# Fitting a nanobody to the helices of a DUF3606 protein

A surface that mixes hydrophobic and charged side chains poses a chemical problem: a binder must cover the nonpolar groups while leaving the charges access to water or polar partners. The target here, a DUF3606 domain-containing protein from Mesorhizobium, presented such a surface.

Target sequence: MRPAVGSHGRDIRKMTDEQEKPPAATDDVVRRLVNKTGITEAQARELVAFLGRNNWTSLLREARILNPKP

Starting nanobody: EVQLVESGGGLVQPGGSLRLSCAASGFFKSPFEIIGWVRRAPGKGEELVAYISRYSRSTDYADSVKGRFTISADISKNTAYLQMNSLRVEDTAVYYCAKYDTIGGEPSTHWGQGTLVTVSS

Co-folded model of the target and the binder:
Amino acid sequence: MRPAVGSHGRDIRKMTDEQEKPPAATDDVVRRLVNKTGITEAQARELVAFLGRNNWTSLLREARILNPKP
Amino acid sequence: EVQLVESGGGLVQPGGSLRLSCAASGFFKSPFEIIGWVRRAPGKGEELVAYISRYSRSTDYADSVKGRFTISADISKNTAYLQMNSLRVEDTAVYYCAKYDTIGGEPSTHWGQGTLVTVSS
């Protein structure tokens, strides 16, 4: 059975869309953190799990400590 | 193999104080990188309460607890403490200790089982 990701149609008339937290929100924060700081995706995911995806200031501060530029 | 042991929760009246402790145990202890508390109040999501970072030397608090809670650490024991003063009914929650580290280059977050804090008159 294929996941419902096919065709992207799920988001069109999903006015209840406000009800569910889209999975991409966490992935978006993780990607931003990796891009901004150079830490690994694994490091970013664990930081987000601990500090919360809405705590960008702390995420960025701690991520920069994990990857001080070479 | 790291286990987090929380203690210090309980029932307290508004205005009272409690001190939570969180100790990491295990054969190969490492200095924590970030350790702190997340709480879940009845009917609400998780809220980061406080953390302390070894590298940034930063502490941070939720706005709702600033001035009332103090986090501290004994790095040699891999232990953190949360002194909670001037407790309010809205502080009622299960408090989870969490520790983030990168033992062996693999990042991981460890969570305790939680300790209940109930503030009620």

The site was mostly helical, with target Leu47, Phe50, Leu51, Ile65 and Leu66 lying among Gln43, Glu46, Ser58, Arg61 and Glu62. Numbering runs sequentially along each chain, without an antibody scheme. All complexes were modeled, so every contact and binding outcome is a prediction rather than a measurement.

Each mutant was made from the running best, initially the starting nanobody, and its replacements were carried forward only if computed binding went up.

## CDR3 and CDR2 along the helices

The first mutant, S58E+P107V, was predicted to diminish binding. Binder Ser58 in CDR2 had touched target Arg61, while Pro107 in CDR3 had rested on target Ala42, Gln43 and Glu46. The mutant could not be placed reliably on the target, so its contacts were unknown, and neither replacement could be blamed alone.

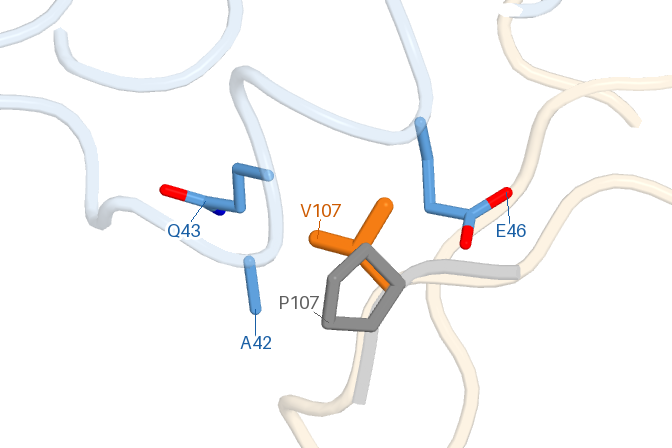
P107V is laid onto the earlier pose near target Ala42, Gln43 and Glu46, with the old side chain gray, the new one orange and target residues blue. Only one of the repeated predictions is pictured each time, with dashes for its possible hydrogen bonds; the description keeps to bonds found in a majority of the models.

T109V left computed binding about the same. Binder Thr109 in CDR3 had hydrogen-bonded to target Glu46, and valine, similar in size but lacking the hydroxyl, packed against it instead. The pose shifted, parting binder Pro107 from that glutamate and bringing framework Glu46 and Trp111 against target Ile12. The hydrogen bond appeared dispensable.

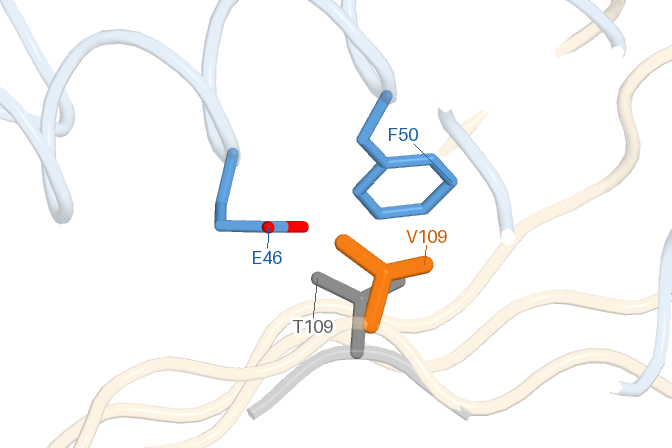
T109V is shown beside target Glu46 and Phe50, with the old binder laid onto the new pose.

With Y100E, computed binding went down. Binder Tyr100 in CDR3 had lain against target Glu46, Leu47, Phe50 and Leu66. No dependable pose emerged, but glutamate would plausibly forfeit the ring's packing and put like charges together.

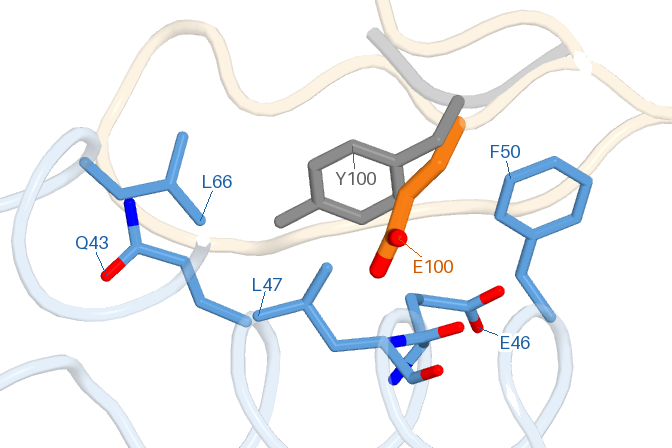
Y100E is overlaid on the earlier pose near target Glu46, Leu47, Phe50 and Leu66.

The CDR2 mutant Y51P+S53R was predicted to diminish binding. Binder Tyr51 had packed against target Leu51, Ser58 and Glu62 and hydrogen-bonded to target Ser58, Arg61 and Glu62. Binder Ser53 had also bonded to that glutamate. Either replacement could have upset this network, and the new pose was uncertain.

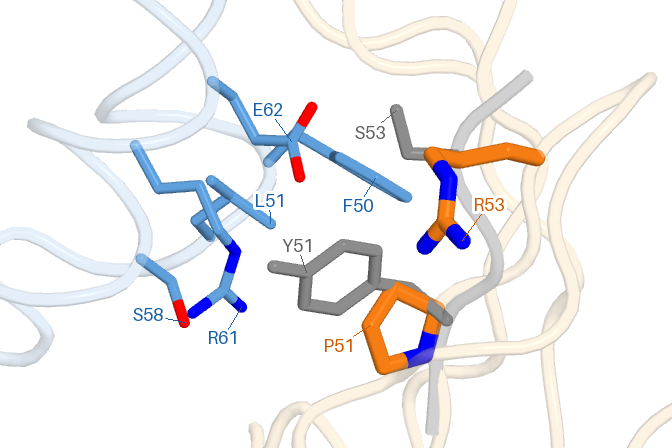
Y51P+S53R is set on the earlier pose near target Leu51, Ser58, Arg61 and Glu62.

Computed binding also went down for T102S+T109D in CDR3, which gave no trustworthy complex. Binder Thr102 had only grazed target Gln43 and Leu66, whereas Thr109 had bonded to target Glu46. Aspartate may have repelled that glutamate, although the pair did not isolate its effect.

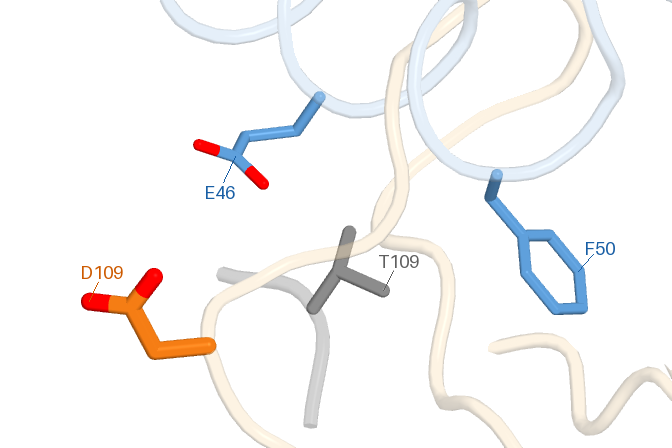
T109D is overlaid on the earlier pose beside target Glu46 and Phe50.

## CDR2 around target Arg61 and Glu62

Y51E was predicted to diminish binding, and the binder's placement became unclear. Although target Arg61 offered a positive charge, binder Tyr51 had also contacted target Leu51 and Glu62, both probably poor neighbors for a carboxylate.

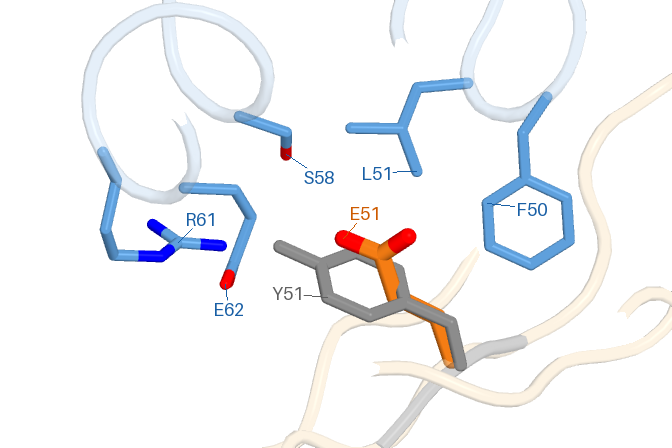
Y51E is set on the earlier pose among target Leu51, Ser58, Arg61 and Glu62.

S58Y made little difference to computed binding. The binder's new tyrosine leaned on target Arg61 as serine had, so the added ring found no new partner.

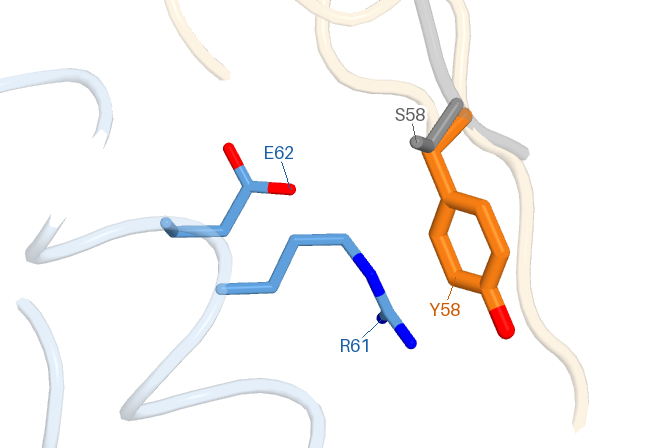
S58Y is shown with target Arg61 and Glu62.

For Y51D, computed binding went down and no reliable pose was found. Aspartate carries glutamate's charge on a shorter chain, and it was probably no better able to bridge target Leu51 and Arg61 as tyrosine had.

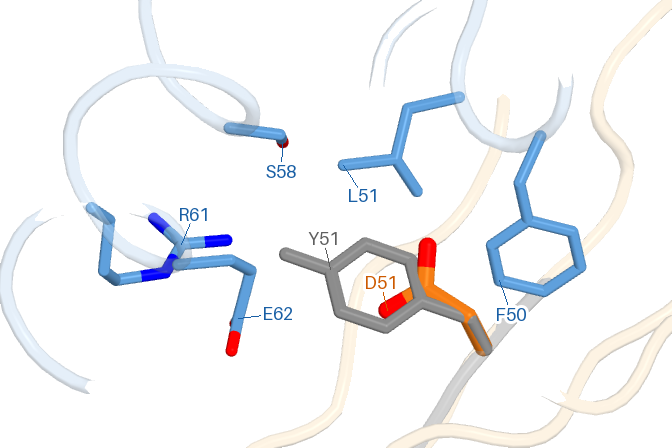
Y51D is overlaid on the earlier pose near target Leu51, Ser58, Arg61 and Glu62.

Computed binding held steady with S56R. Binder Ser56 had hydrogen-bonded to target Glu62, but arginine lay against target Ile65 instead of forming a salt bridge. The exchange seemed roughly even.

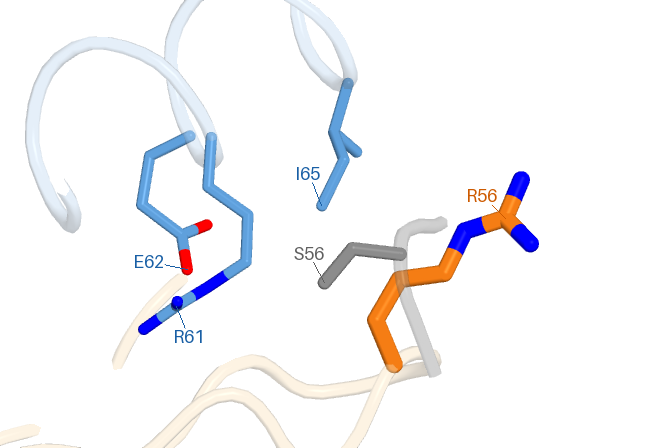
S56R is shown beside target Arg61, Glu62 and Ile65.

Y51T was predicted to diminish binding and left the complex ill defined. Threonine kept a hydroxyl but presumably lacked the reach to deliver it to target Arg61 and Glu62. Because threonine is neutral, added charge could not explain every loss at this position.

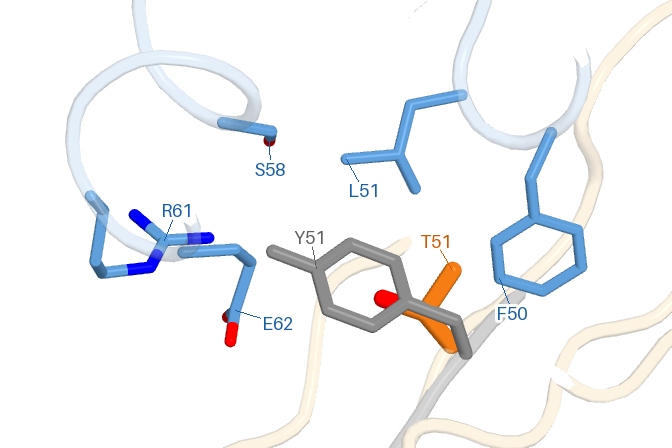
Y51T is laid onto the earlier pose near target Leu51, Ser58, Arg61 and Glu62.

With Y51G+S58R, computed binding went down, again without a credible pose. Glycine removed the tyrosine side chain entirely, and arginine put a positive charge where binder Ser58 had met target Arg61. The single replacements of binder Tyr51 suggested that its loss could have sufficed.

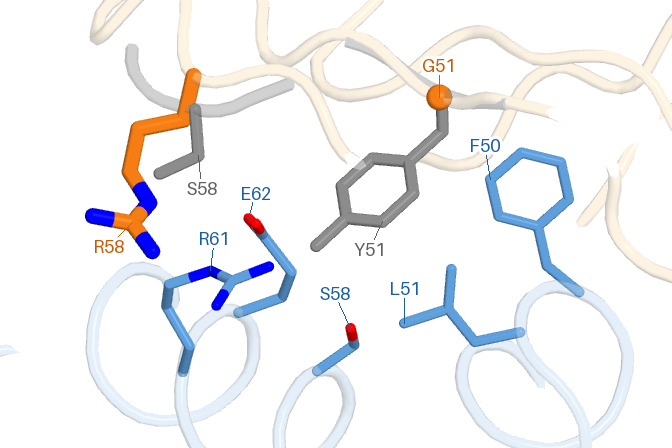
Y51G+S58R is set on the earlier pose near target Leu51, Ser58, Arg61 and Glu62.

## The surface around target Phe50

S56Y+Y100K was predicted to diminish binding. It removed both the serine that bonded to target Glu62 and the ring that covered target Leu47, Phe50 and Leu66. The new contacts could not be established, though the Y100E result made loss of the ring a reasonable suspect.

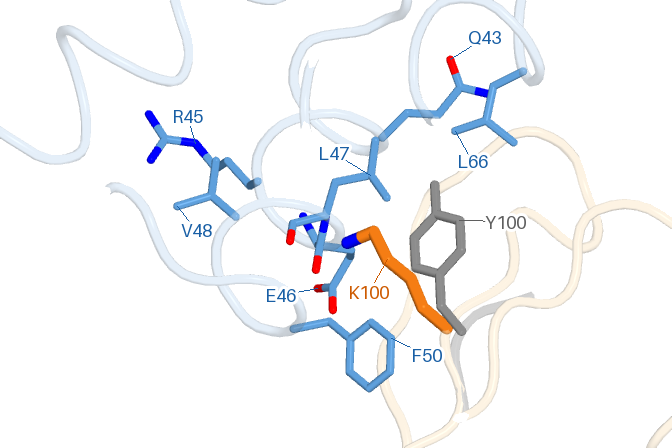
Y100K is overlaid on the earlier pose near target Glu46, Leu47, Phe50 and Leu66.

Computed binding went down with I34P. Binder Ile34 in CDR1 had packed against target Phe50 and Glu62. Proline, which restricts the backbone and lacks an amide hydrogen, may have distorted this region, but the model was too uncertain to tell.

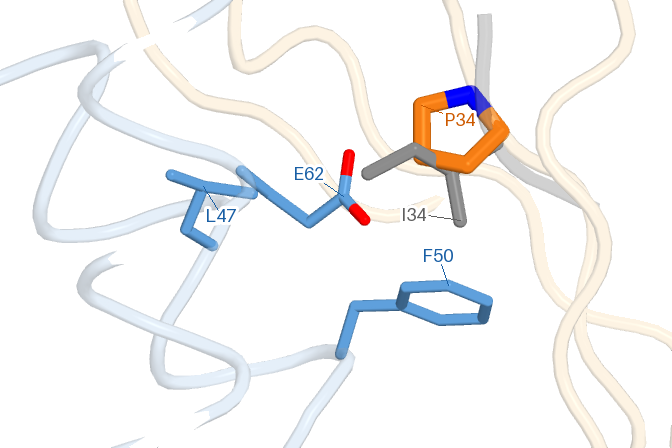
I34P is laid onto the earlier pose beside target Leu47, Phe50 and Glu62.

A98Y was likewise predicted to diminish binding. Binder Ala98, at the base of CDR3, had met target Phe50 with a side chain of just one methyl group. No convincing pose emerged, perhaps because tyrosine had too little room.

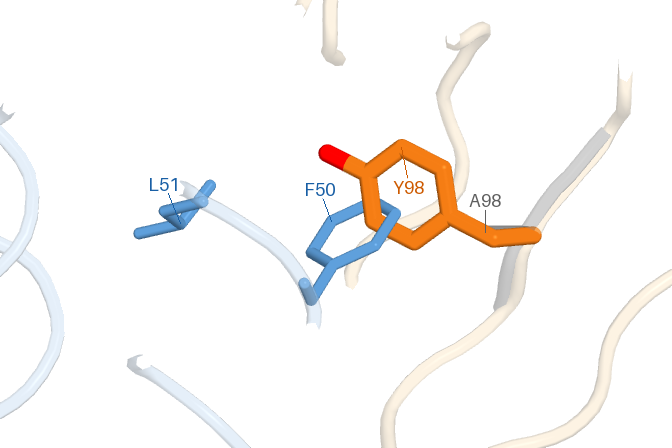
A98Y is set on the earlier pose beside target Phe50 and Leu51.

With F32Y+I34L in CDR1, computed binding went up, and this mutant became the running best. Binder Phe32 had made no steady contact, whereas Tyr32 hydrogen-bonded to target Glu62 and packed against target Ile65 and Leu66. Leu34 kept isoleucine's contacts with target Phe50 and Glu62. Meanwhile, binder Ser53 and Ser56 lost their bonds to that glutamate, and binder Tyr55 left target Ile65. Tyrosine's ring and hydroxyl seemed to take over these roles, although neither replacement was tested alone.

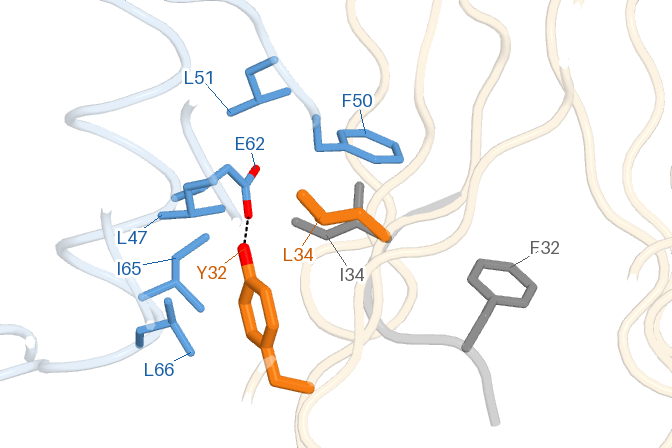
F32Y+I34L is shown near target Phe50, Glu62, Ile65 and Leu66, with the old binder laid onto the new pose.

## CDR3 from target Gln43 to Phe50

T109L was predicted to boost binding greatly and joined the running best. Binder Thr109 had hydrogen-bonded to target Glu46, whereas leucine packed across target Glu46, Ala49 and Phe50. Framework Val38 also met target Phe50, and binder Gly105 gained a backbone hydrogen bond with target Gln43. Valine had changed little here, albeit in the starting nanobody, which suggested that leucine's longer reach mattered as well as its nonpolar character.

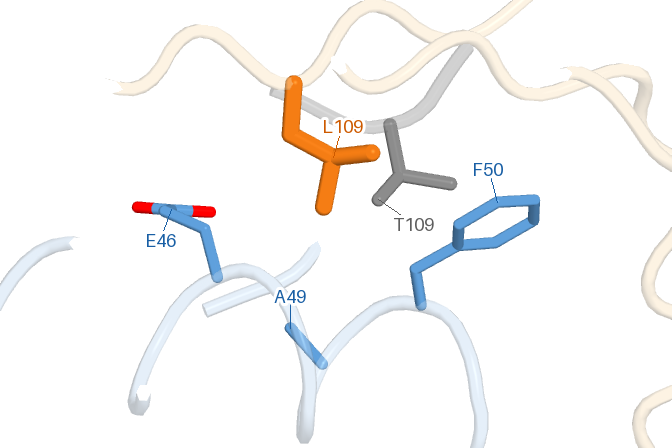
T109L is shown with target Glu46, Ala49 and Phe50.

Computed binding went up again with T102V, which was also carried forward. Threonine had merely brushed target Gln43 and Leu66, but valine settled against both. Exchanging a hydroxyl for a methyl probably suited the leucine and the carbon chain of the glutamine.

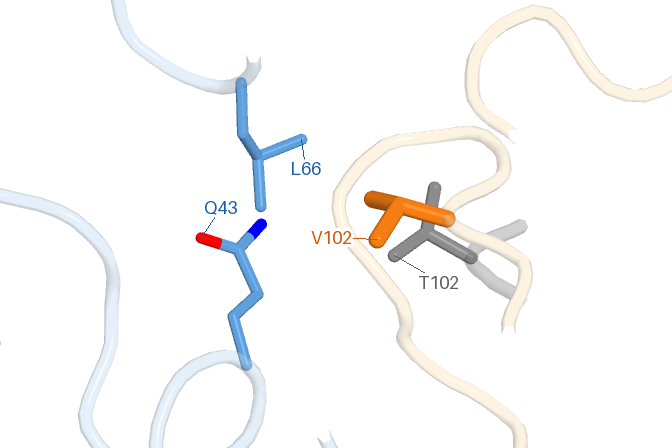
T102V is shown beside target Gln43 and Leu66.

A98Q was predicted to diminish binding. Glutamine still touched target Phe50, but the pose shifted. Binder Val38 lost target Phe50, Leu109 lost target Glu46, and binder Ser58 lost a hydrogen bond it had by then formed with target Glu62. As with tyrosine, crowding was a likely cause.

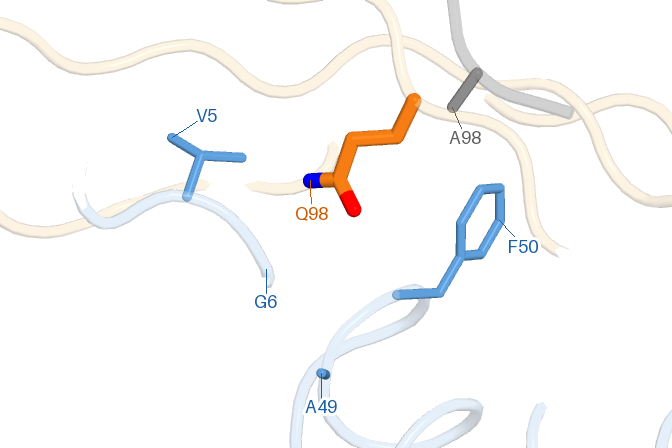
A98Q is shown near target Val5, Gly6, Ala49 and Phe50.

With V102D, computed binding went down. Aspartate hydrogen-bonded to target Gln43 and still touched target Leu66, but the bonds from binder Gly105 to target Gln43 and from binder Ser58 to target Glu62 disappeared. The new bond apparently did not repay these losses or the cost of placing a charge beside leucine.

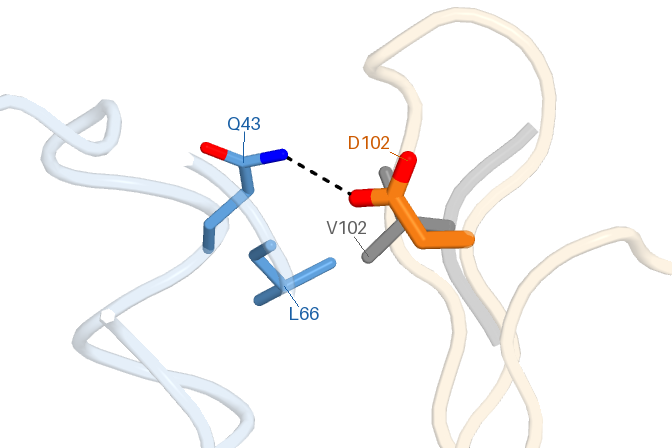
V102D is shown with target Gln43 and Leu66.

## The whole interface

The best design overall was F32Y+I34L+T102V+T109L, with a confidently modeled interface and computed binding far above that of the start.

Final sequence: EVQLVESGGGLVQPGGSLRLSCAASGFFKSPYELIGWVRRAPGKGEELVAYISRYSRSTDYADSVKGRFTISADISKNTAYLQMNSLRVEDTAVYYCAKYDVIGGEPSLHWGQGTLVTVSS

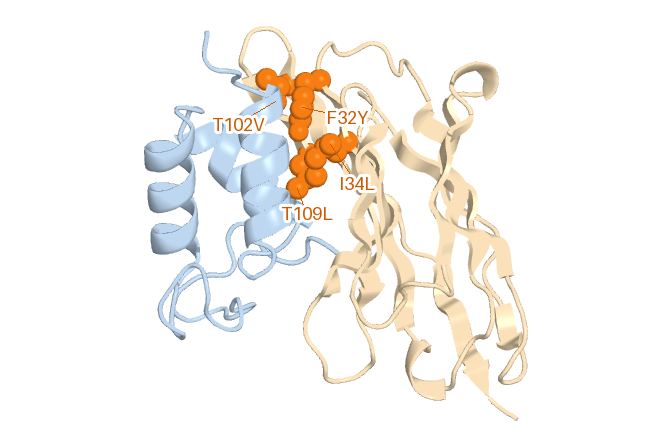
The final complex is shown with the target pale blue, the binder pale orange and the side chains of F32Y+I34L+T102V+T109L as orange spheres.

The predictions favored a binder that surrounded target Phe50 with nonpolar surface, supplied by Leu34, Val38, Leu48, Ala98, Leu109 and the rings of Tyr51 and Tyr100. Size mattered by position, with leucine preferred at 109, valine at 102 and a small alanine at 98. Near target Glu62, the models favored tyrosines that could both pack and hydrogen-bond: Tyr51, and Tyr32 as introduced with Leu34. Binder positions 56 and 58 accepted arginine and tyrosine, respectively, in the starting nanobody without predicted gain.

The predictions argued against replacing binder Tyr51 or Tyr100, enlarging Ala98, or putting proline at 34. They also disfavored acidic side chains at 51, 100 and 102, and possibly at 109, even where a polar partner lay nearby.